Designing a nanobody against ribosomal protein L7ae

This site on the Tumebacillus 50S ribosomal protein L7ae poses a problem of mixed chemistry. A strand with available backbone groups lies between helices that carry both hydrophobic and charged side chains, so a binder has to cover greasy surface while compensating the polar groups it takes out of water.

The target sequence is: MNDGRIYNLLGLAMRAGALTAGNDACMSSVRSGKAALAVIASDTGGNAKKKYADKCKHYGVPLVELGTKDSLGHAVGKAQNAILVLTDRGFAHRILQLTGENIGGEAH

The starting nanobody (VHH) is: EVQLQASGGGLVQAGGSLRLSCAASGSIDSIFYMAWYRQSPGKERELVAKSVFRFVDYADSVKGRFTISNDAAKNTVDLQMNSLKPEDTAVYYCNAIESDGLYLSSKSRDVWGQGTQVTVSS

Here is the predicted structure of the unmutated complex.
Amino acid sequence: MNDGRIYNLLGLAMRAGALTAGNDACMSSVRSGKAALAVIASDTGGNAKKKYADKCKHYGVPLVELGTKDSLGHAVGKAQNAILVLTDRGFAHRILQLTGENIGGEAH
Amino acid sequence: EVQLQASGGGLVQAGGSLRLSCAASGSIDSIFYMAWYRQSPGKERELVAKSVFRFVDYADSVKGRFTISNDAAKNTVDLQMNSLKPEDTAVYYCNAIESDGLYLSSKSRDVWGQGTQVTVSS
Repeated sequence: MNDGRIYNLLGLAMRAGALTAGNDACMSSVRSGKAALAVIASDTGGNAKKKYADKCKHYGVPLVELGTKDSLGHAVGKAQNAILVLTDRGFAHRILQLTGENIGGEAH
Repeated sequence: EVQLQASGGGLVQAGGSLRLSCAASGSIDSIFYMAWYRQSPGKERELVAKSVFRFVDYADSVKGRFTISNDAAKNTVDLQMNSLKPEDTAVYYCNAIESDGLYLSSKSRDVWGQGTQVTVSS
């Protein structure tokens, strides 16, 4: 189930200049320390997921899996998009909080 | 599999302090999401403090009195409780989300530890 609040925040972050999209730009943000949070579509290929998981772990960047390439693309004004990076800590904080609320299938 | 153990509870007079510790065992690389909950008899379990990555949030009833902190060397998350009130009497539980390093997917699941009793006498 998509969480409309998260997608609204992604759109706001894009308009505020606090979101990076695209493989090369996102990887650069992770390596340079600008990335506060990486978001990867659930239907992204396993090799790409492993690549981002390894890089995010190495550089200390949290990575959350949510949505699809279509839904992430739509949220940021594109047809599709597999990977996004939030460069603003405020947006990253809000998205991480909401992601934790959605994952806790056994929390309650 | 990750297991959690909360410790540090006890009996304390109102106005006193206690420090709770939640230790994770098993195969985790880092503490990504940790929370403290409490439950008094006959009441629902309520959130006390939550740490997601490095962001921390508190219930209004404990703000300014409780502080959550991480000890990465010990792989623990602690809850420092100051200015304790009889209303803080409860069993305190720690909760974590099992993750693959800093990677939090829809397949991640939460884990609960056994509680530790905190009793605040007036």

Numbering runs sequentially along each chain and follows no antibody scheme. All structures and changes in binding described here are computed, not measured.

In the starting model, the binder's CDR3 runs along the target strand, its Leu102 and Leu104 making main-chain hydrogen bonds there and its Tyr103 resting against target Ala53, Leu63 and Glu65. CDR2 faces the target helix bearing Arg89, His93, Leu96 and Gln97, while Phe32 of CDR1 touches target Pro62 and Leu96. Each variant is built on, and compared with, the best design so far, called the parent sequence. All substitutions are in the binder.

1. Changing aspartate 57 to alanine and arginine 109 to methionine has the predicted consequence of greatly weakened binding. In the parent sequence, Asp57 hydrogen-bonds to target His93 and Gln97, whereas binder Arg109 has no consistent partner. Alanine cannot make those bonds, which makes it the likelier culprit, but the variant cannot be placed reliably on the target and the two effects are not separated.

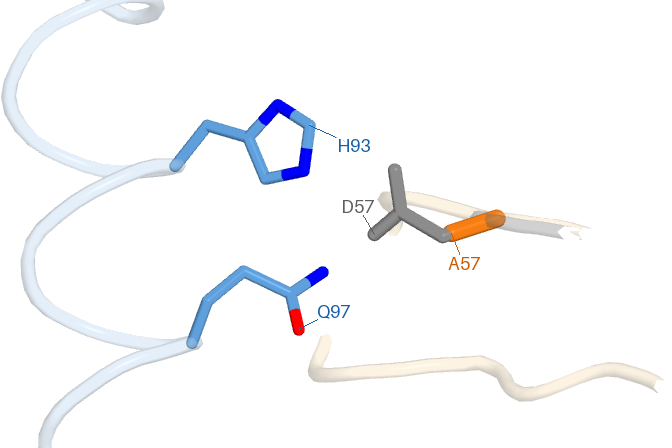
Aspartate 57 to alanine, overlaid on the parent pose beside target His93 and Gln97, with the old side chain gray, the new one orange and target residues blue. In every panel, a dashed line is a polar contact in that particular model; the text follows the consensus of the predictions, so the two can differ.

2. Following leucine 104 to isoleucine, serine 105 to glutamate, serine 106 to leucine and aspartate 110 to lysine, the modelled complex is less stable. Binder Leu104 normally pairs its backbone with target Leu63 and Glu65 and tucks its side chain against Val64, Thr99 and Ile103. Both serines lie by target Glu65, and the aspartate bonds to the backbone of target Glu106. Altered branching at 104 or a new acid beside Glu65 could be costly, though no dependable pose emerges to show it.

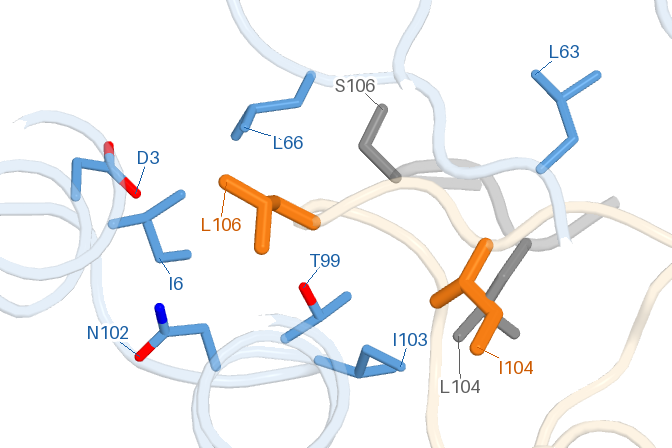
Leucine 104 to isoleucine and serine 106 to leucine, with target residues including Leu63, Thr99 and Ile103.

3. Applied together, phenylalanine 53 to leucine, leucine 102 to arginine, serine 105 to alanine and aspartate 110 to serine are predicted to be strongly detrimental to binding. Binder Phe53 and Leu102 cover the target loop from Gly60 to Pro62, while the other two positions meet target Glu65 and Glu106. Shrinking one hydrophobic side chain and charging another may spoil that cover, but the variant's placement is too uncertain to assign blame.

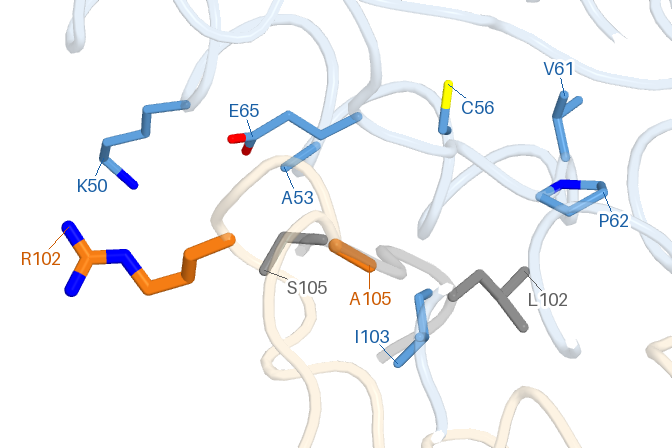
Leucine 102 to arginine and serine 105 to alanine, overlaid on the parent pose near target Val61, Pro62 and Glu65.

4. The expected consequence of phenylalanine 53 to tyrosine, aspartate 57 to glycine, leucine 102 to tyrosine and leucine 104 to aspartate is much weaker binding. Again there is no trustworthy pose, so we reason from the old contacts. Glycine removes the side chain that bonds to target His93 and Gln97, and aspartate at 104 would press a charge against target Val64 and Ile103. The two tyrosines cannot be judged in such company.

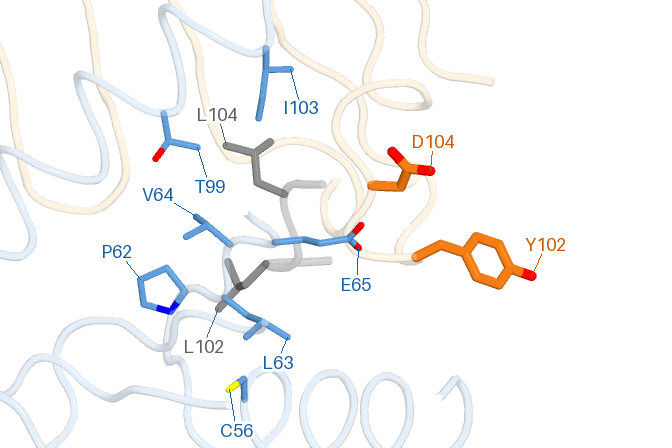
Leucine 102 to tyrosine and leucine 104 to aspartate, overlaid on the parent pose near target Pro62, Val64 and Ile103.

5. After tyrosine 33 to asparagine and aspartate 110 to asparagine, the complex is predicted to be more stable. Binder Asp110 sits close to the like charge of target Glu106; neutral Asn110 bonds instead to the backbone of target Ile103. Binder Lys50 also gains a bond to the backbone of target Gln97, and binder Phe53 and Asp57 settle against target Gly60 and His93, respectively. Position 33 has no lasting contact either way, so relief of repulsion is a plausible, unproven explanation. Both substitutions enter the parent sequence.

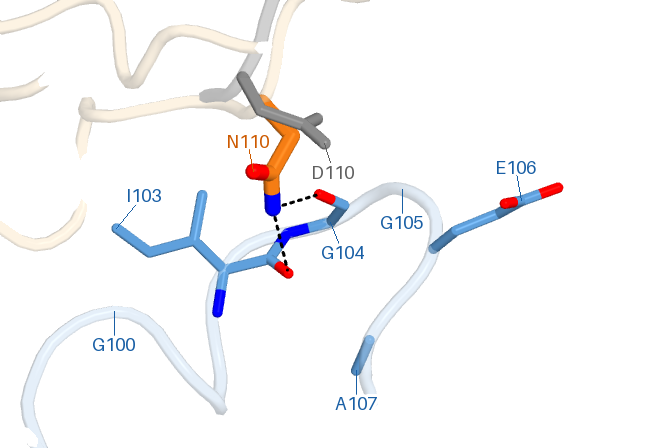
Aspartate 110 to asparagine, beside the target stretch from Ile103 to Ala107.

6. Applied to this new parent sequence, phenylalanine 32 to serine is predicted to be detrimental to binding. The ring lies against target Leu96, and serine finds no regular contact in its place. Binder Lys50 loses its backbone partner, although Asn110 picks up target Gly104. This lone substitution suggests that hydrophobic bulk at 32 is useful, and Phe32 stays.

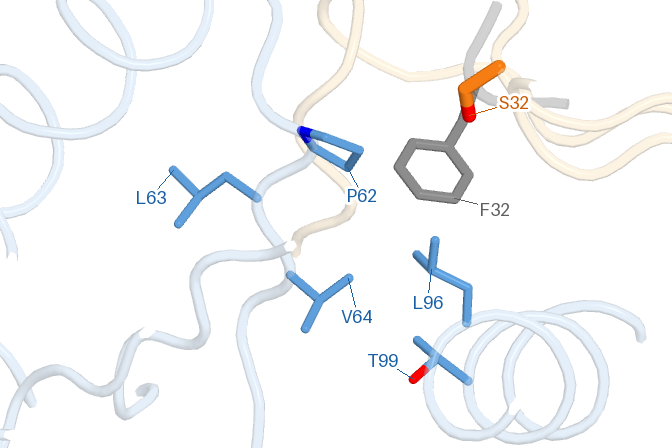
Phenylalanine 32 to serine, with target Pro62, Val64 and Leu96 among the residues drawn.

7. Changing arginine 54 to glutamate, valine 56 to threonine, aspartate 100 to proline and serine 105 to asparagine greatly strengthens predicted binding. Binder Arg54 only grazes target Arg89, a like charge, whereas Glu54 lies against it and forms a salt bridge. The other positions change little: 56 still brushes target His93, 100 has no persistent contact, and 105 stays against target Glu65. Binder Phe53 gains target Val61, binder Leu102 trades target Gly60 and its bond to Leu63 for Lys57, and the bond from binder Lys50 lapses. The charge reversal is the most natural explanation, though it is not tested alone. All four substitutions are carried forward.

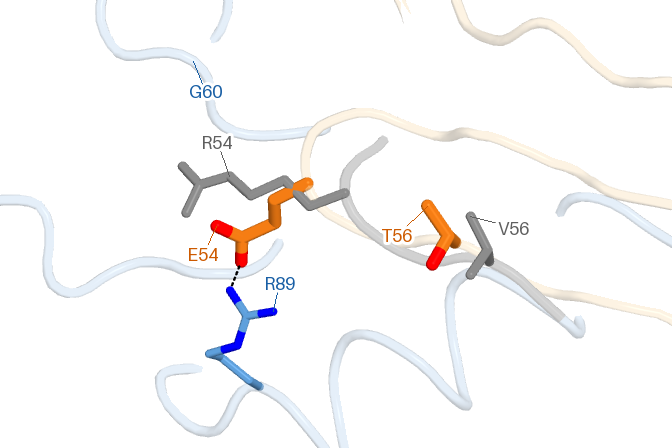
Arginine 54 to glutamate and valine 56 to threonine, with target Gly60 and Arg89.

8. Following glutamate 54 to asparagine, threonine 56 to valine, isoleucine 97 to glycine and asparagine 110 to arginine, the computed complex is far less stable. The salt bridge to target Arg89 becomes a hydrogen bond. Target Ile103 loses both its packing with binder Ile97 and its bond with Asn110, and the new arginine merely skims target Gly104. The pose shifts as well, taking binder Phe32 off target Leu96 and binder Leu104 off target Thr99, so several losses probably add up.

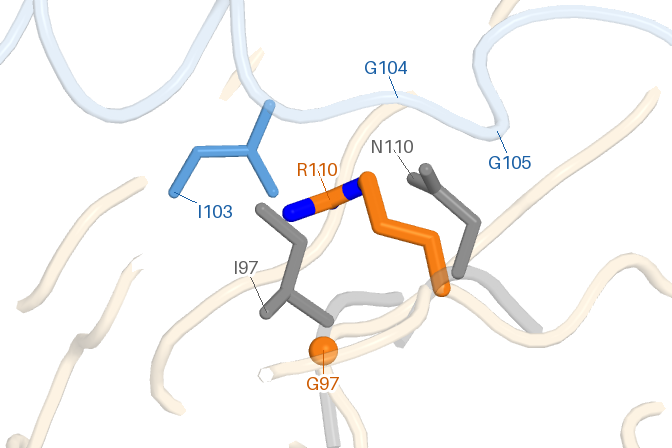
Asparagine 110 to arginine and isoleucine 97 to glycine, near target Ile103, Gly104 and Gly105.

9. In combination, glutamate 54 to threonine, threonine 56 to valine, proline 100 to serine and asparagine 110 to aspartate are predicted to be highly detrimental. Thr54 hydrogen-bonds to target Arg89 but cannot pair with its charge. Asp110 meets target Gly104 and the Gly105 backbone, returning an acid to the neighbourhood of target Glu106. Binder Leu102 and Tyr103 recover hydrogen bonds to the target strand, but the electrostatic changes seem to outweigh them.

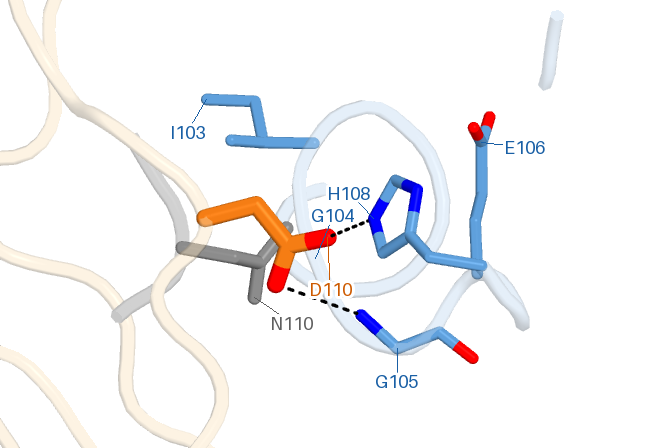
Asparagine 110 to aspartate, with target residues including Gly104, Gly105 and Glu106.

10. The modelled consequence of aspartate 57 to serine is sharply weakened binding. Binder Asp57 both packs against and hydrogen-bonds to target His93 and Gln97, while the shorter serine scarcely reaches Gln97. Nearby, binder Phe53 leaves target Gly60 and Val61, and binder Phe55 leaves target Leu96. New CDR3 contacts do not compensate. This isolates the value of Asp57 and suggests that it helps seat CDR2 as a whole.

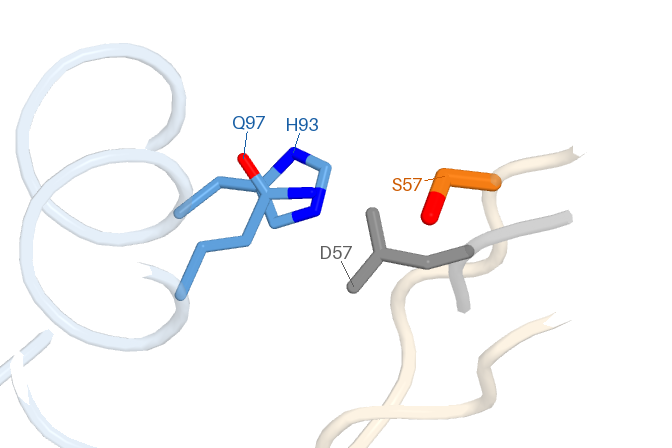
Aspartate 57 to serine, facing target His93 and Gln97.

11. With leucine 104 to isoleucine and asparagine 105 to serine, the complex is expected to be much less stable. Ile104 keeps the main-chain bonds and still touches target Val64 and Ile103, but loses Thr99. Binder Phe32 and Leu102 also part from target Leu96 and Lys57, respectively. Since Ser105 retains the contact with target Glu65, suspicion falls on isoleucine, which branches closer to the backbone and may fill this recess less well.

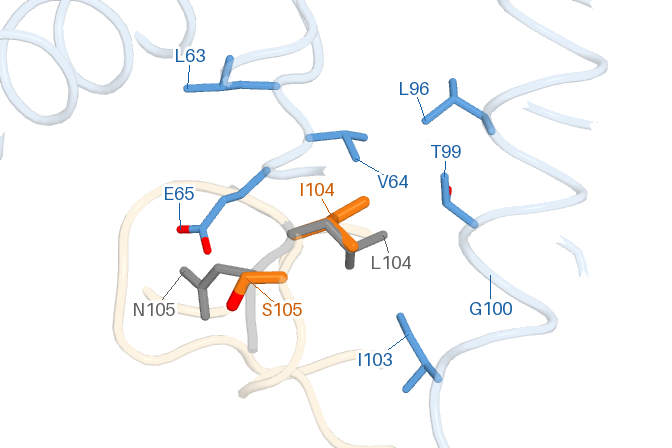
Leucine 104 to isoleucine and asparagine 105 to serine, near target Val64, Glu65, Thr99 and Ile103.

12. On its own, aspartate 57 to histidine is predicted to be very detrimental to binding. The new side chain holds target Gln97 but loses His93, and extra contacts from binder Tyr103 to target Ile40 and Glu65 do not rescue it. Taken with the serine result, this implies that polarity is insufficient: a compact carboxylate appears suited to engaging both helix residues at once.

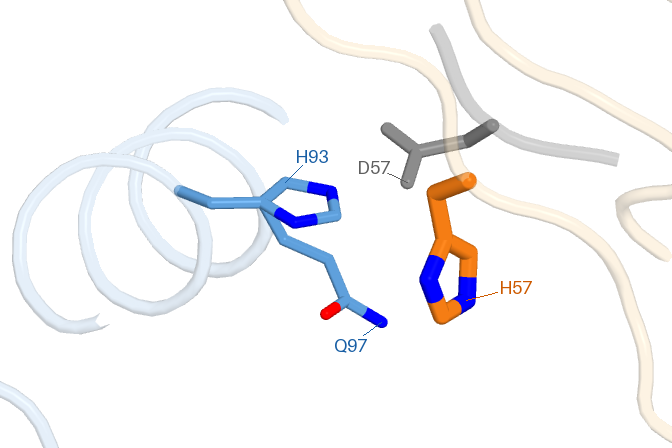
Aspartate 57 to histidine, facing target His93 and Gln97.

13. Changing phenylalanine 32 to aspartate and leucine 104 to isoleucine results in far weaker computed binding. Asp32 gives up target Leu96, and Ile104 again misses target Thr99. Binder Phe53 now touches target Leu96 but lets go of Gly60 and Val61. Both substitutions echo earlier losses of packing, and their shares cannot be separated.

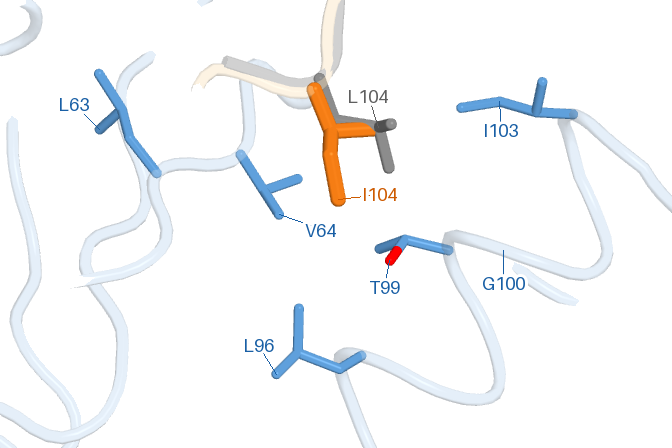
Leucine 104 to isoleucine, among target Val64, Leu96, Thr99 and Ile103.

14. Following aspartate 57 to alanine, glycine 101 to leucine, leucine 104 to lysine and serine 108 to leucine, the predicted complex is far less stable. No convincing arrangement is found for this variant. Alanine forfeits the bonds to target His93 and Gln97, and lysine would bring charge into a largely hydrophobic recess; either might suffice. We learn little about binder Gly101 and Ser108, which lie by target Ala53 and Ile103 in the parent sequence.

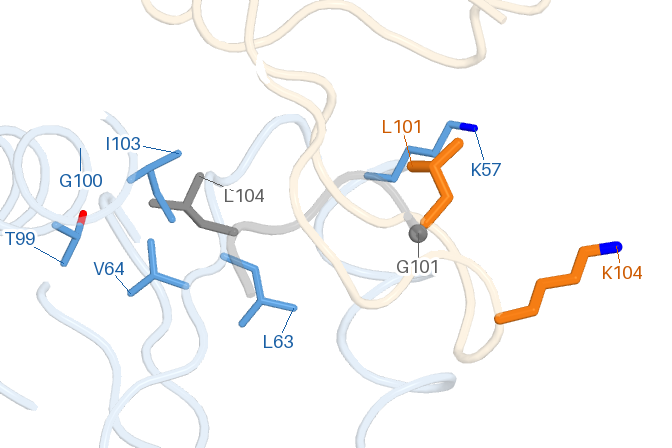
Leucine 104 to lysine and glycine 101 to leucine, overlaid on the parent pose near target Lys57, Val64 and Ile103.

15. Applied to this binder, leucine 102 to glycine is predicted to be beneficial for binding. The leucine leans on target Lys57, which glycine hardly contacts, and binder Asp29 now makes a backbone hydrogen bond to that lysine. Removing the bulk may let the lysine reach CDR1, or glycine may ease the CDR3 turn; the contacts do not decide between these. Gly102 joins the parent sequence.

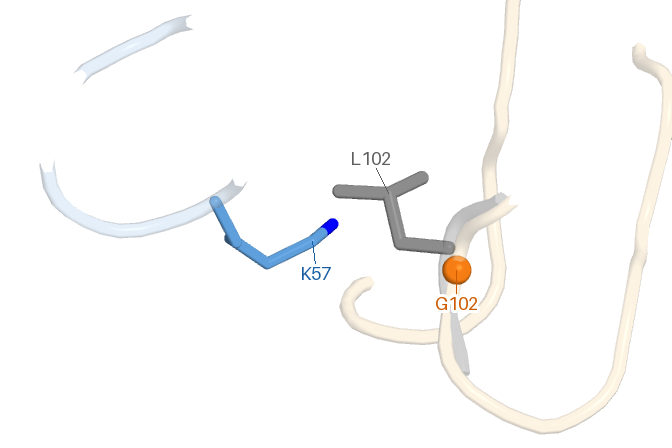
Leucine 102 to glycine, beside target Lys57.

16. The predicted consequence of glutamate 54 to aspartate and phenylalanine 55 to threonine is greatly weakened binding. Asp54 keeps the charge but, one methylene shorter, no longer engages target Arg89. Binder Phe55 spreads across target Arg89, His93 and Leu96, whereas threonine only brushes the arginine. Hydrogen bonds from binder Asp29, Thr56 and Asp57 to target Lys57, His93 and Gln97, respectively, also disappear. Lost reach and lost aromatic surface probably both contribute, and neither substitution is kept.

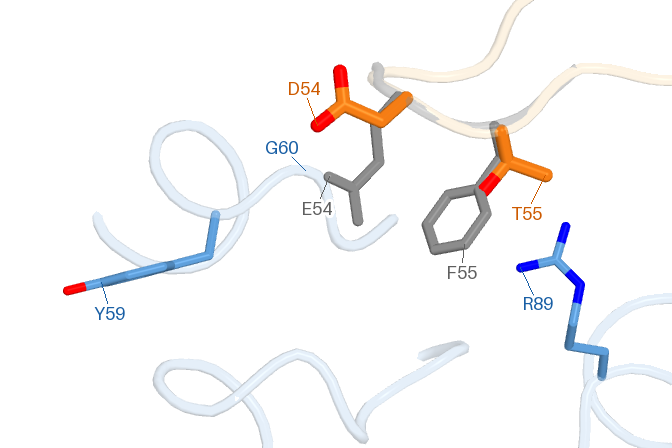
Phenylalanine 55 to threonine and glutamate 54 to aspartate, with the parent binder overlaid on the new pose near target Tyr59, Gly60 and Arg89.

The best design overall is variant 15, which also carries the substitutions of variants 5 and 7. Its interface is modelled with confidence, and it is predicted to bind far better than the starting nanobody.

Its sequence is: EVQLQASGGGLVQAGGSLRLSCAASGSIDSIFNMAWYRQSPGKERELVAKSVFEFTDYADSVKGRFTISNDAAKNTVDLQMNSLKPEDTAVYYCNAIESPGGYLNSKSRNVWGQGTQVTVSS

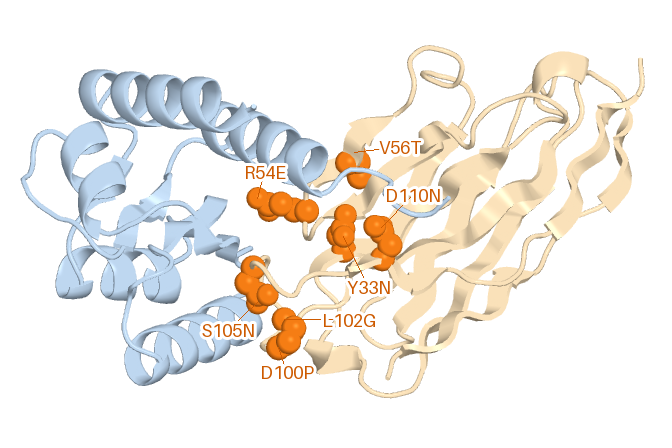
The whole final complex, with the target pale blue, the binder pale orange and the side chains that differ from the start as orange spheres.

Against this target, the predictions favor a CDR2 that combines acidic and aromatic side chains. The firmest case is binder Asp57, bridging target His93 and Gln97, where serine and histidine each fall well short. Glutamate at binder position 54 reaches target Arg89, and Phe55 covers the helix beside it, although the evidence for both comes from combined substitutions. Binder Phe32 and Phe53 supply hydrophobic cover around target Pro62, and binder Val52 rests on target Leu96.

In CDR3, the predictions favor leucine at 104, its backbone paired with the target strand and its side chain against target Val64, Thr99 and Ile103, with binder Tyr103 packed alongside. They prefer glycine to leucine at 102 and, less certainly, a neutral amide at 110. What they suggest avoiding is like charge opposite target Arg89 or Glu106, small polar replacements for binder Phe32 and Phe55, a shorter side chain at binder position 54, and charge or isoleucine's branching at binder position 104.